Interviewer: The target is an antibiotic biosynthesis monooxygenase from Bacteroidota: MIRIVKMTFKTEMIDQFIEVFEGAKPKIEALPGCSKVDLIQEINDPRIIMTQSIWESPEALEEYRHSELFKSTWAKTKILFDDKPQAWSLEKIR

The starting antibody Fv, with heavy (HC) and light (LC) chains each numbered sequentially, is: VH: QVQLVQSGAEVKKPGASVKVSCKAFGYTFTEYDMHWVRQAPGQGLEWVGWISPLIGKTNYAQKFQGRVTMTRDTSISTAYMELSRLRSDDTAVYYCARYDPDGSDHQIWGQGTMVTVSS VL: DIQMTQSPSSVSASVGDRVTIACRASESIEDNLNWYQQRPGKAPQLLIYANRPLASGVPSRFSGSGSGTDFTLTINSLQPEDFATYYCQQDDDVPFTFGGGTKLEIK

This is the structural model for those sequences.
Amino acid sequence: MIRIVKMTFKTEMIDQFIEVFEGAKPKIEALPGCSKVDLIQEINDPRIIMTQSIWESPEALEEYRHSELFKSTWAKTKILFDDKPQAWSLEKIR
Amino acid sequence: QVQLVQSGAEVKKPGASVKVSCKAFGYTFTEYDMHWVRQAPGQGLEWVGWISPLIGKTNYAQKFQGRVTMTRDTSISTAYMELSRLRSDDTAVYYCARYDPDGSDHQIWGQGTMVTVSS
Amino acid sequence: DIQMTQSPSSVSASVGDRVTIACRASESIEDNLNWYQQRPGKAPQLLIYANRPLASGVPSRFSGSGSGTDFTLTINSLQPEDFATYYCQQDDDVPFTFGGGTKLEIK
């Protein structure tokens, strides 16, 4: 299962978000059922940054989303936003 | 259409337990957290707790810890809240509400269940 | 627990008036504030989430402002259907506490 979270940051906060992510990435990737978490960025609008993560199941993602790791990471991240985030849980169909 | 339908009114004696049900229609039950909120007659809103229907994880307000149990049955898209050792000050309307911790514009509330605790 | 204090507890106003309702958090909740409308005998309905965005179907005469600990709900040009009780709620940290409510009555 592929999880995409689209975030839009205030321009001056982009570097701060990347620091938050770098601190969280190895901890998230160590969780049961997570195999990878990457940042990808819109090539024309650097304020738009997405996490792309790979989970073995929706249940594994749900355990993370209710964990203290998620709560603390999200609290540091959401204050940096310039627009409402969006998220999708996806399966590869081709 | 999306809706939450709760069980009917209950009258209980002090010391008893009550279990309120909340059945979900028109959406994927496991995609959203379910919150429980109560309102005593003529009073404000009080958050009781939440449950993740997908994994069954719960969080309760400290005031209710040890007396409240939230469960669900995903096969019938139904959430439950059980409150034990009832007191007269537990008299309230109990609401279930669909909640999304990542965005709150998808909230749907049940119609409420009146629970009356009297001698 | 984060405590939410609303003021005033009630307000009388006329159709067409502008009304403001204050909500204060005991610690910073940043913009993690929701506003609800509750009509007598009905469940609450979400008006505003994350302090500013309007929920679906909510008219533009409603707006949220503030940040951190001090927040305001503003209703411009009151309509007859706006006479209800209003609650703020923080969703920054559990328990997701509500303010005590503000009853808006017709004058």

Designer: Every structure and binding effect discussed here is computed, and none is measured.

Interviewer: Describe the change in predicted affinity resulting from HC Ser52→His + LC Tyr49→Gln.

Designer: Predicted affinity falls sharply. In the starting design, which remains our template, HC Ser52 hydrogen-bonds to target Glu62, and the framework residue LC Tyr49 grazes target Lys84. The variant can't be placed reliably on the target. Histidine may be too bulky for the serine's spot, but either change could be responsible.

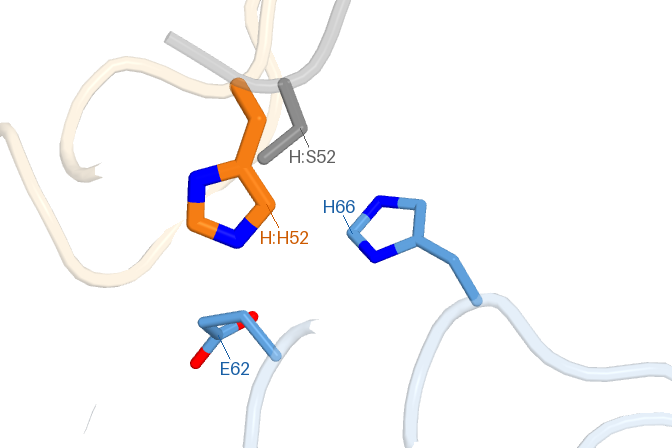
HC Ser52→His, with the old side chain gray, the new one orange, and target Glu62 and His66 blue. These views use one predicted model apiece and draw its polar contacts as dashes; the text follows the consensus of the predictions, so the two can differ.

Interviewer: Assume HC Asp105→Glu is introduced. Is binding predicted to drop?

Designer: No, it's predicted to stay level. This CDR-H3 aspartate forms a salt bridge with target Lys84, whereas the longer glutamate only brushes Lys84 and Pro85. The contacts don't explain why losing the bridge costs so little. The template keeps aspartate.

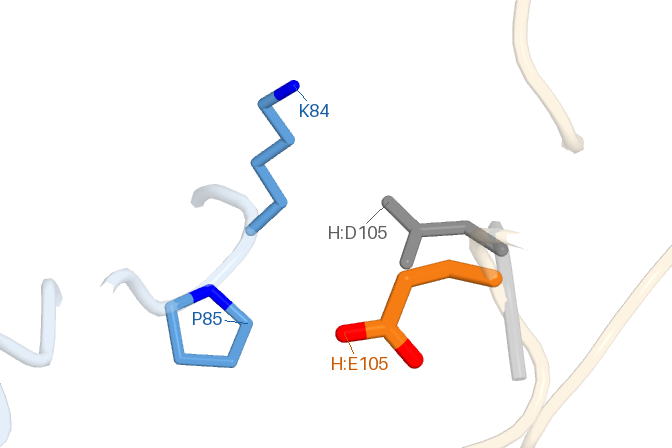
HC Asp105→Glu beside target Lys84 and Pro85, with the old binder overlaid on the new pose.

Interviewer: How's predicted binding affected by LC Glu30→Phe?

Designer: It isn't, really. The glutamate in CDR-L1 just reaches target Ala75, and phenylalanine finds no lasting partner. Contacts appear elsewhere, with target His66, Trp74 and Ile79, but bring no net benefit, so the change is set aside.

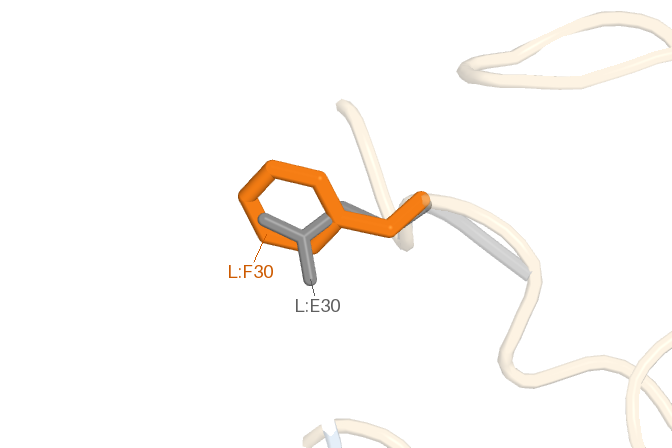
LC Glu30→Phe, with the old binder overlaid on the new pose and no target residue near enough to draw.

Interviewer: Say what HC Asp102→Glu + LC Asp92→Tyr does to the interaction.

Designer: It tightens the modelled interaction, and both changes enter the template. In CDR-H3, HC Glu102 keeps the salt bridges to target Arg3 and Arg65, adds packing against Phe70 and Trp74, and makes a backbone hydrogen bond to Trp74. In CDR-L3, LC Tyr92 rests on target Ala75, where aspartate has no stable contact. HC Lys57 also pairs with target Glu63. Extra reach plausibly helps at both changed sites, though this trial can't divide the credit.

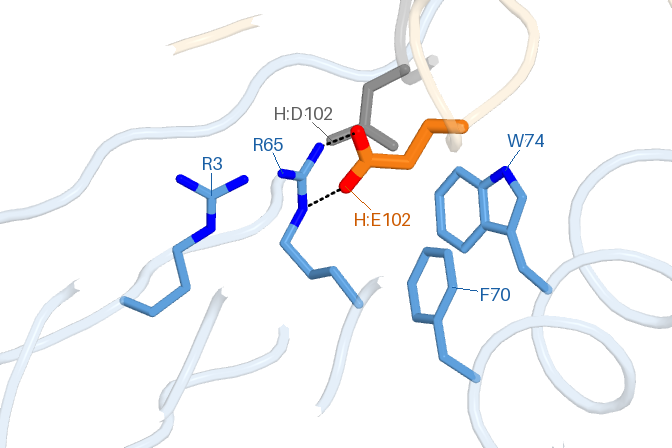
HC Asp102→Glu among target Arg3, Arg65, Phe70 and Trp74.

Interviewer: Describe what happens to predicted affinity with LC Asp31→Gly.

Designer: Predicted affinity rises, and the glycine is carried forward. The CDR-L1 aspartate lies against target Ile79, which glycine hardly reaches. Less contact may be better here because holding a carboxylate against a hydrophobic side chain costs it some of its surrounding water.

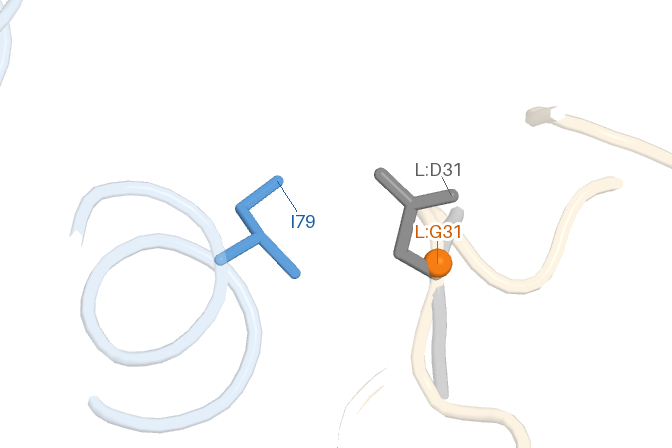
LC Asp31→Gly next to target Ile79.

Interviewer: Suppose HC Leu54→Arg + HC Glu102→Phe is introduced. Is binding predicted to drop?

Designer: Yes, it's predicted to drop, so the template stands. In CDR-H2, arginine covers target Pro58, Glu59 and Glu62 just as leucine does. HC Phe102 meets target Trp74, Pro85 and Ala87 but gives up the salt bridges to Arg3 and Arg65, and HC Asp100 loses its own bridge to Arg65. The lost charge pairing is a likely cause, though the arginine may contribute.

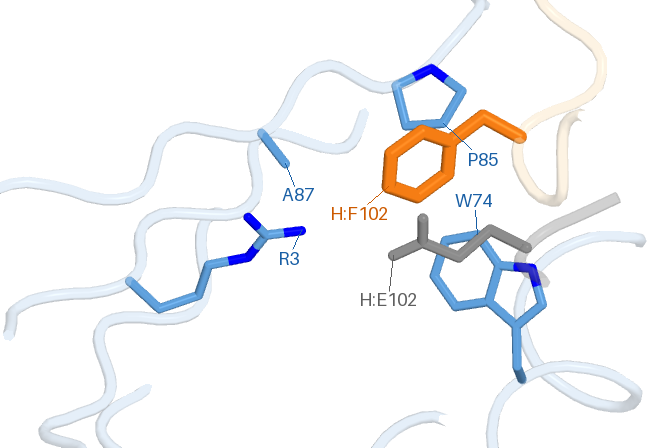
HC Glu102→Phe with target Arg3, Trp74, Pro85 and Ala87, the old binder overlaid on the new pose.

Interviewer: How's predicted binding affected by HC Gly103→Leu?

Designer: Positively, and by a wide margin. This CDR-H3 glycine only skims target Trp74, while leucine lies across Pro85, Gln86 and Ala87, where a target loop runs into a strand. Burying that surface seems to outweigh the loss of HC Glu102's backbone hydrogen bond to target Trp74. The leucine joins the template.

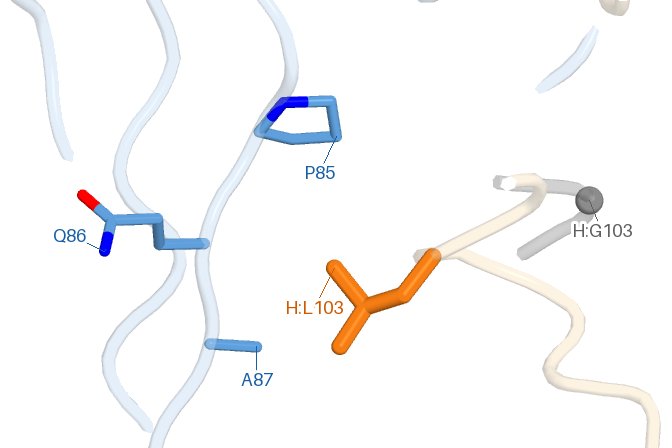
HC Gly103→Leu with target Pro85, Gln86 and Ala87, the old binder overlaid on the new pose.

Interviewer: Say what LC Arg52→Tyr does to the interaction.

Designer: Nothing notable; the predicted interaction holds. The CDR-L2 arginine has no persistent contact in this template, and tyrosine merely grazes target Lys10, probably burying too little to matter. Arginine stays.

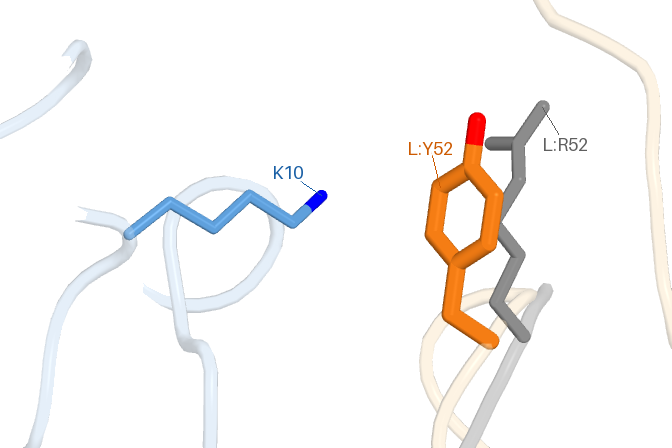
LC Arg52→Tyr near target Lys10.

Interviewer: Describe the change in predicted affinity from HC Leu54→His + HC Ile55→Lys.

Designer: Predicted affinity falls steeply, and neither change is kept. Histidine retains leucine's contacts with target Pro58, Glu59 and Glu62. Lysine keeps isoleucine's packing on target Glu59, loses it on Glu62 and Glu63, and forms a salt bridge with Glu63. Both new residues make backbone hydrogen bonds to Glu62. My inference is that these polar bonds, which compete with water, can't replace a hydrophobic pair lying along the helix.

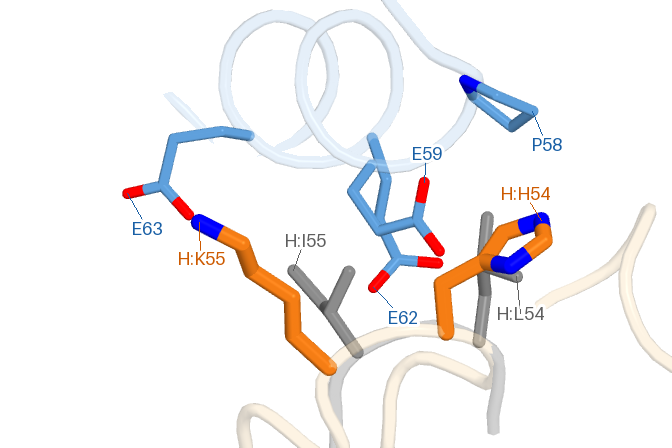
HC Leu54→His + HC Ile55→Lys against target Pro58, Glu59, Glu62 and Glu63.

Interviewer: Assume HC Ile55→Ser is introduced alone. Is binding predicted to drop?

Designer: Yes, a drop is predicted, so isoleucine stays. Serine offers a hydrogen bond to target Glu62 in place of packing across Glu59, Glu62 and Glu63, and HC Ser52 stops pressing against Glu62. Glutamates have nonpolar carbon stems, which isoleucine probably covers better than a small polar residue can.

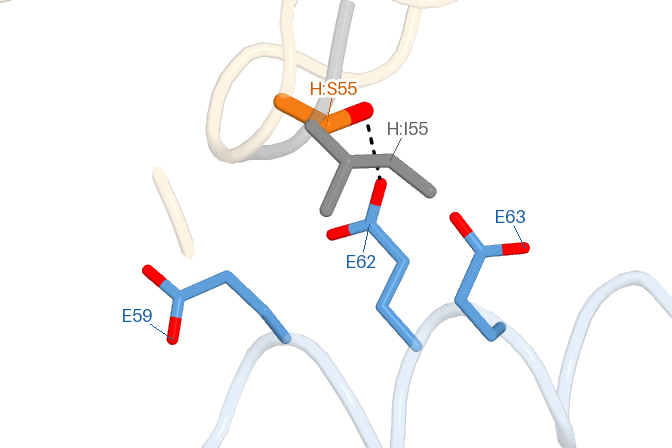
HC Ile55→Ser beside target Glu59, Glu62 and Glu63.

Interviewer: How's predicted binding affected by HC Pro101→Asp?

Designer: Hardly at all. The CDR-H3 proline sits against target Arg65 and Phe70, whereas aspartate leans on Trp74 and forms a salt bridge with Lys78. Both make a backbone hydrogen bond to Trp74. Meanwhile HC Leu103 loses its packing on target Pro85. Gains and losses appear to cancel, and the template keeps proline.

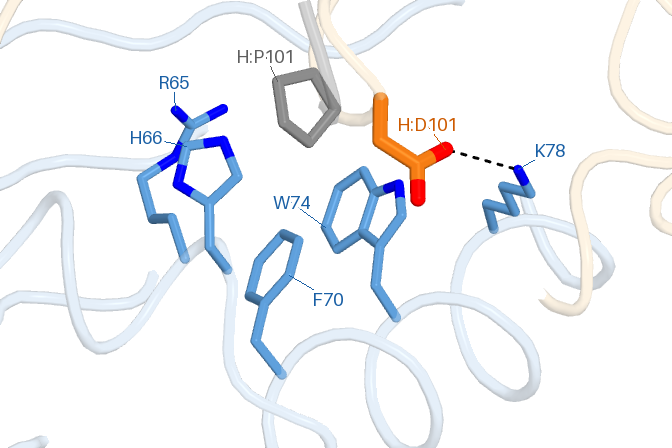
HC Pro101→Asp among target Arg65, His66, Phe70, Trp74 and Lys78.

Interviewer: Say what HC Leu54→Ala + LC Ala50→Gly does to the interaction.

Designer: It loosens the modelled interaction, so both are left out. HC Ala54 still reaches target Glu62 but not Pro58 or Glu59, and LC Gly50, in CDR-L2, lacks the methyl that rests on target Lys78. HC Ser52 also lets go of target Glu62, and HC Lys57 of Glu63. Both changes remove packing, and their effects can't be separated.

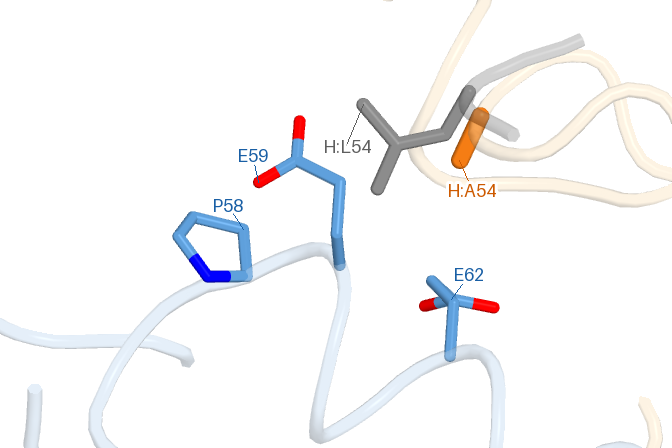
HC Leu54→Ala with target Pro58, Glu59 and Glu62.

Interviewer: Describe how predicted affinity responds to LC Pro53→Leu.

Designer: Predicted affinity rises, and the template takes the leucine. Proline at this CDR-L2 position makes no lasting contact, while leucine settles against Phe81 and Asp83 in a target loop. Its neighbor LC Arg52 gains a hydrogen bond to the backbone of Phe81, and HC Lys57 trades its bridge with target Glu63 for a hydrogen bond to the backbone of His66. The added packing probably helps, and releasing proline's backbone constraint may too.

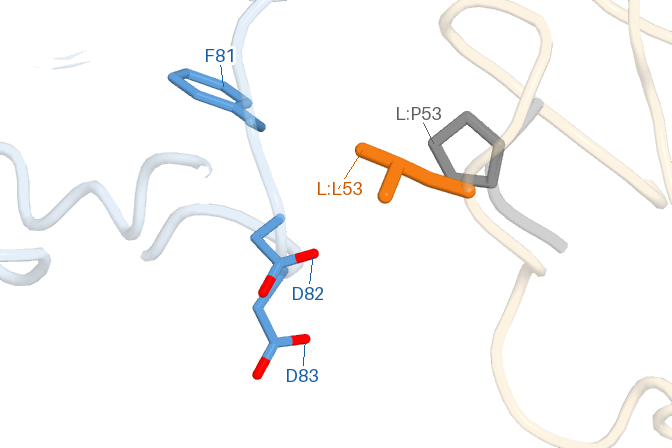
LC Pro53→Leu beside target Phe81, Asp82 and Asp83.

Interviewer: Suppose HC Glu102→Asp is introduced. Is binding predicted to drop?

Designer: Yes, it's predicted to drop a long way, so glutamate stays. Aspartate still pairs with target Arg3 and Arg65 and touches Phe70, but no longer packs against Trp74. A like-charge approach between LC Asp93 and target Glu68 disappears without rescuing it. This reversal isolates the position, and suggests that one extra methylene lets the side chain serve the arginines and the tryptophan together.

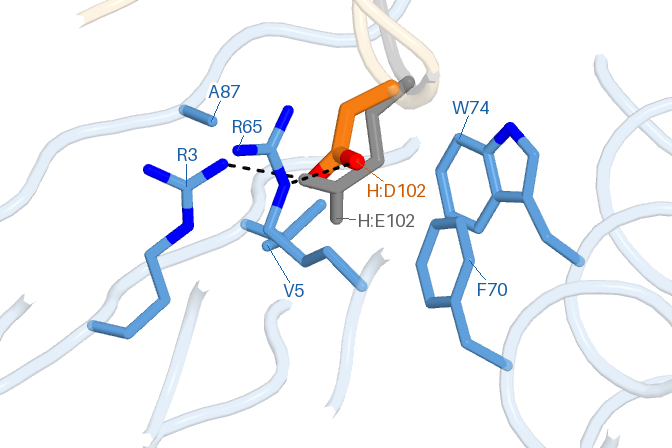
HC Glu102→Asp with nearby target residues including Arg3, Arg65, Phe70 and Trp74.

Interviewer: How's predicted binding affected by HC Leu54→Tyr?

Designer: It isn't, to any real degree. Tyrosine covers target Pro58, Glu59 and Glu62 as leucine does and adds a hydrogen bond to Glu59. However, HC Ser52 loses its hold on target Glu62 and rests on His66 instead, which may offset that gain. Leucine remains in the template.

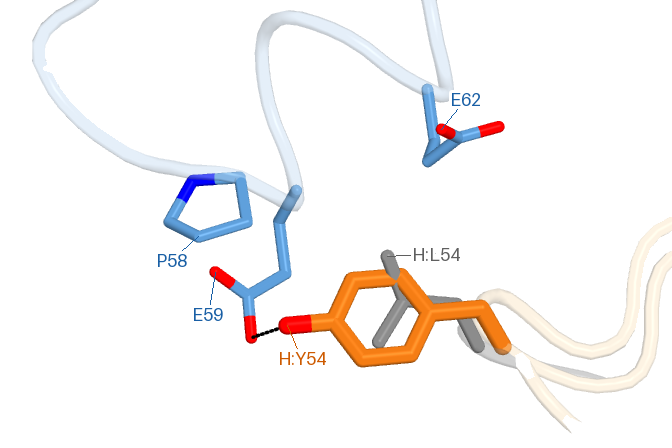
HC Leu54→Tyr against target Pro58, Glu59 and Glu62.

Interviewer: Say what HC Gln107→Glu does to the interaction.

Designer: Nothing notable; the interaction is predicted to hold. Neither residue engages the target consistently from this CDR-H3 position, so the added charge presumably has no partner. Glutamine stays.

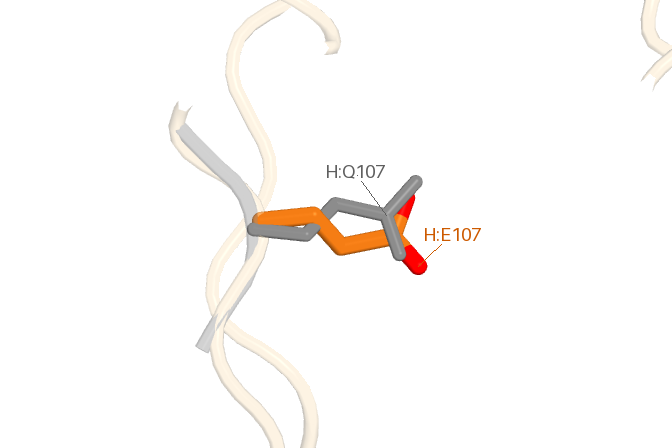
HC Gln107→Glu, with no target residue close enough to show.

Interviewer: Describe the change in predicted affinity resulting from HC Glu102→Tyr.

Designer: Predicted affinity falls heavily, and the template is unchanged. Tyrosine keeps the packing on target Phe70 and Trp74 and also lies against Val5 and Arg65, but the salt bridges to Arg3 and Arg65 are gone. HC Leu103 loses target Ala87 as well. Aromatic packing apparently can't substitute for the negative charge.

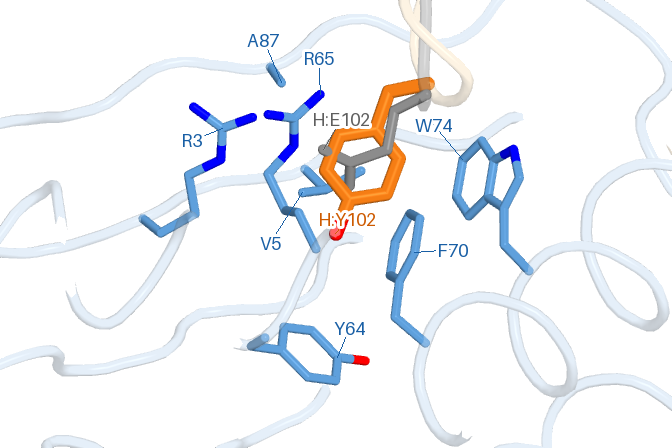
HC Glu102→Tyr with nearby target residues including Arg3, Val5, Arg65, Phe70 and Trp74.

Interviewer: Which design ranks best overall?

Designer: The one carrying HC Asp102→Glu + HC Gly103→Leu + LC Asp31→Gly + LC Pro53→Leu + LC Asp92→Tyr. Its interface is confidently modelled, and it's predicted to bind far better than the starting design.

Its sequence is: VH: QVQLVQSGAEVKKPGASVKVSCKAFGYTFTEYDMHWVRQAPGQGLEWVGWISPLIGKTNYAQKFQGRVTMTRDTSISTAYMELSRLRSDDTAVYYCARYDPELSDHQIWGQGTMVTVSS VL: DIQMTQSPSSVSASVGDRVTIACRASESIEGNLNWYQQRPGKAPQLLIYANRLLASGVPSRFSGSGSGTDFTLTINSLQPEDFATYYCQQDYDVPFTFGGGTKLEIK

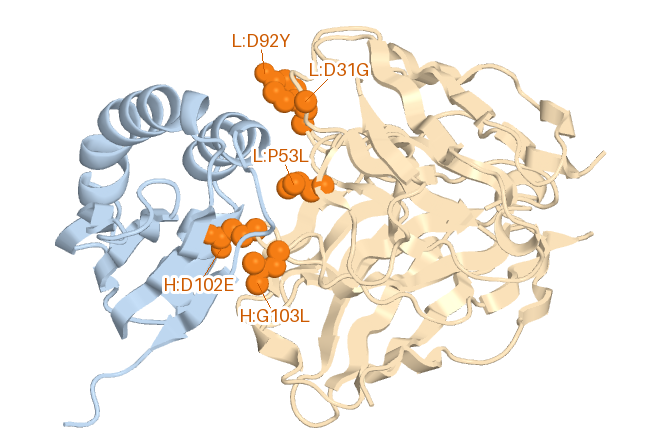
The whole final complex, with the target pale blue, the binder pale orange, and side chains that differ from the start as orange spheres.

Interviewer: What does this target want from a binder?

Designer: The predictions favor a CDR-H3 that combines charge with packing. HC 102 does best as glutamate, pairing with target Arg3 and Arg65 while reaching Phe70 and Trp74, and HC 103 benefits from a leucine spanning target Pro85 to Ala87. In CDR-H2, they favor substantial hydrophobic side chains along the acidic helix, leucine or tyrosine at HC 54 and isoleucine at HC 55, with the small HC Ser52 retained beside target Glu62.

On the light chain, they favor leucine at LC 53 against target Phe81 and Asp83, and glycine over aspartate at LC 31 beside target Ile79. LC Tyr92 fits against target Ala75, though its own contribution is untested.

The predictions argue against shortening HC Glu102, trading its charge for an aromatic ring, or giving up CDR-H2 packing for polar side chains, even ones that make a new hydrogen bond or salt bridge.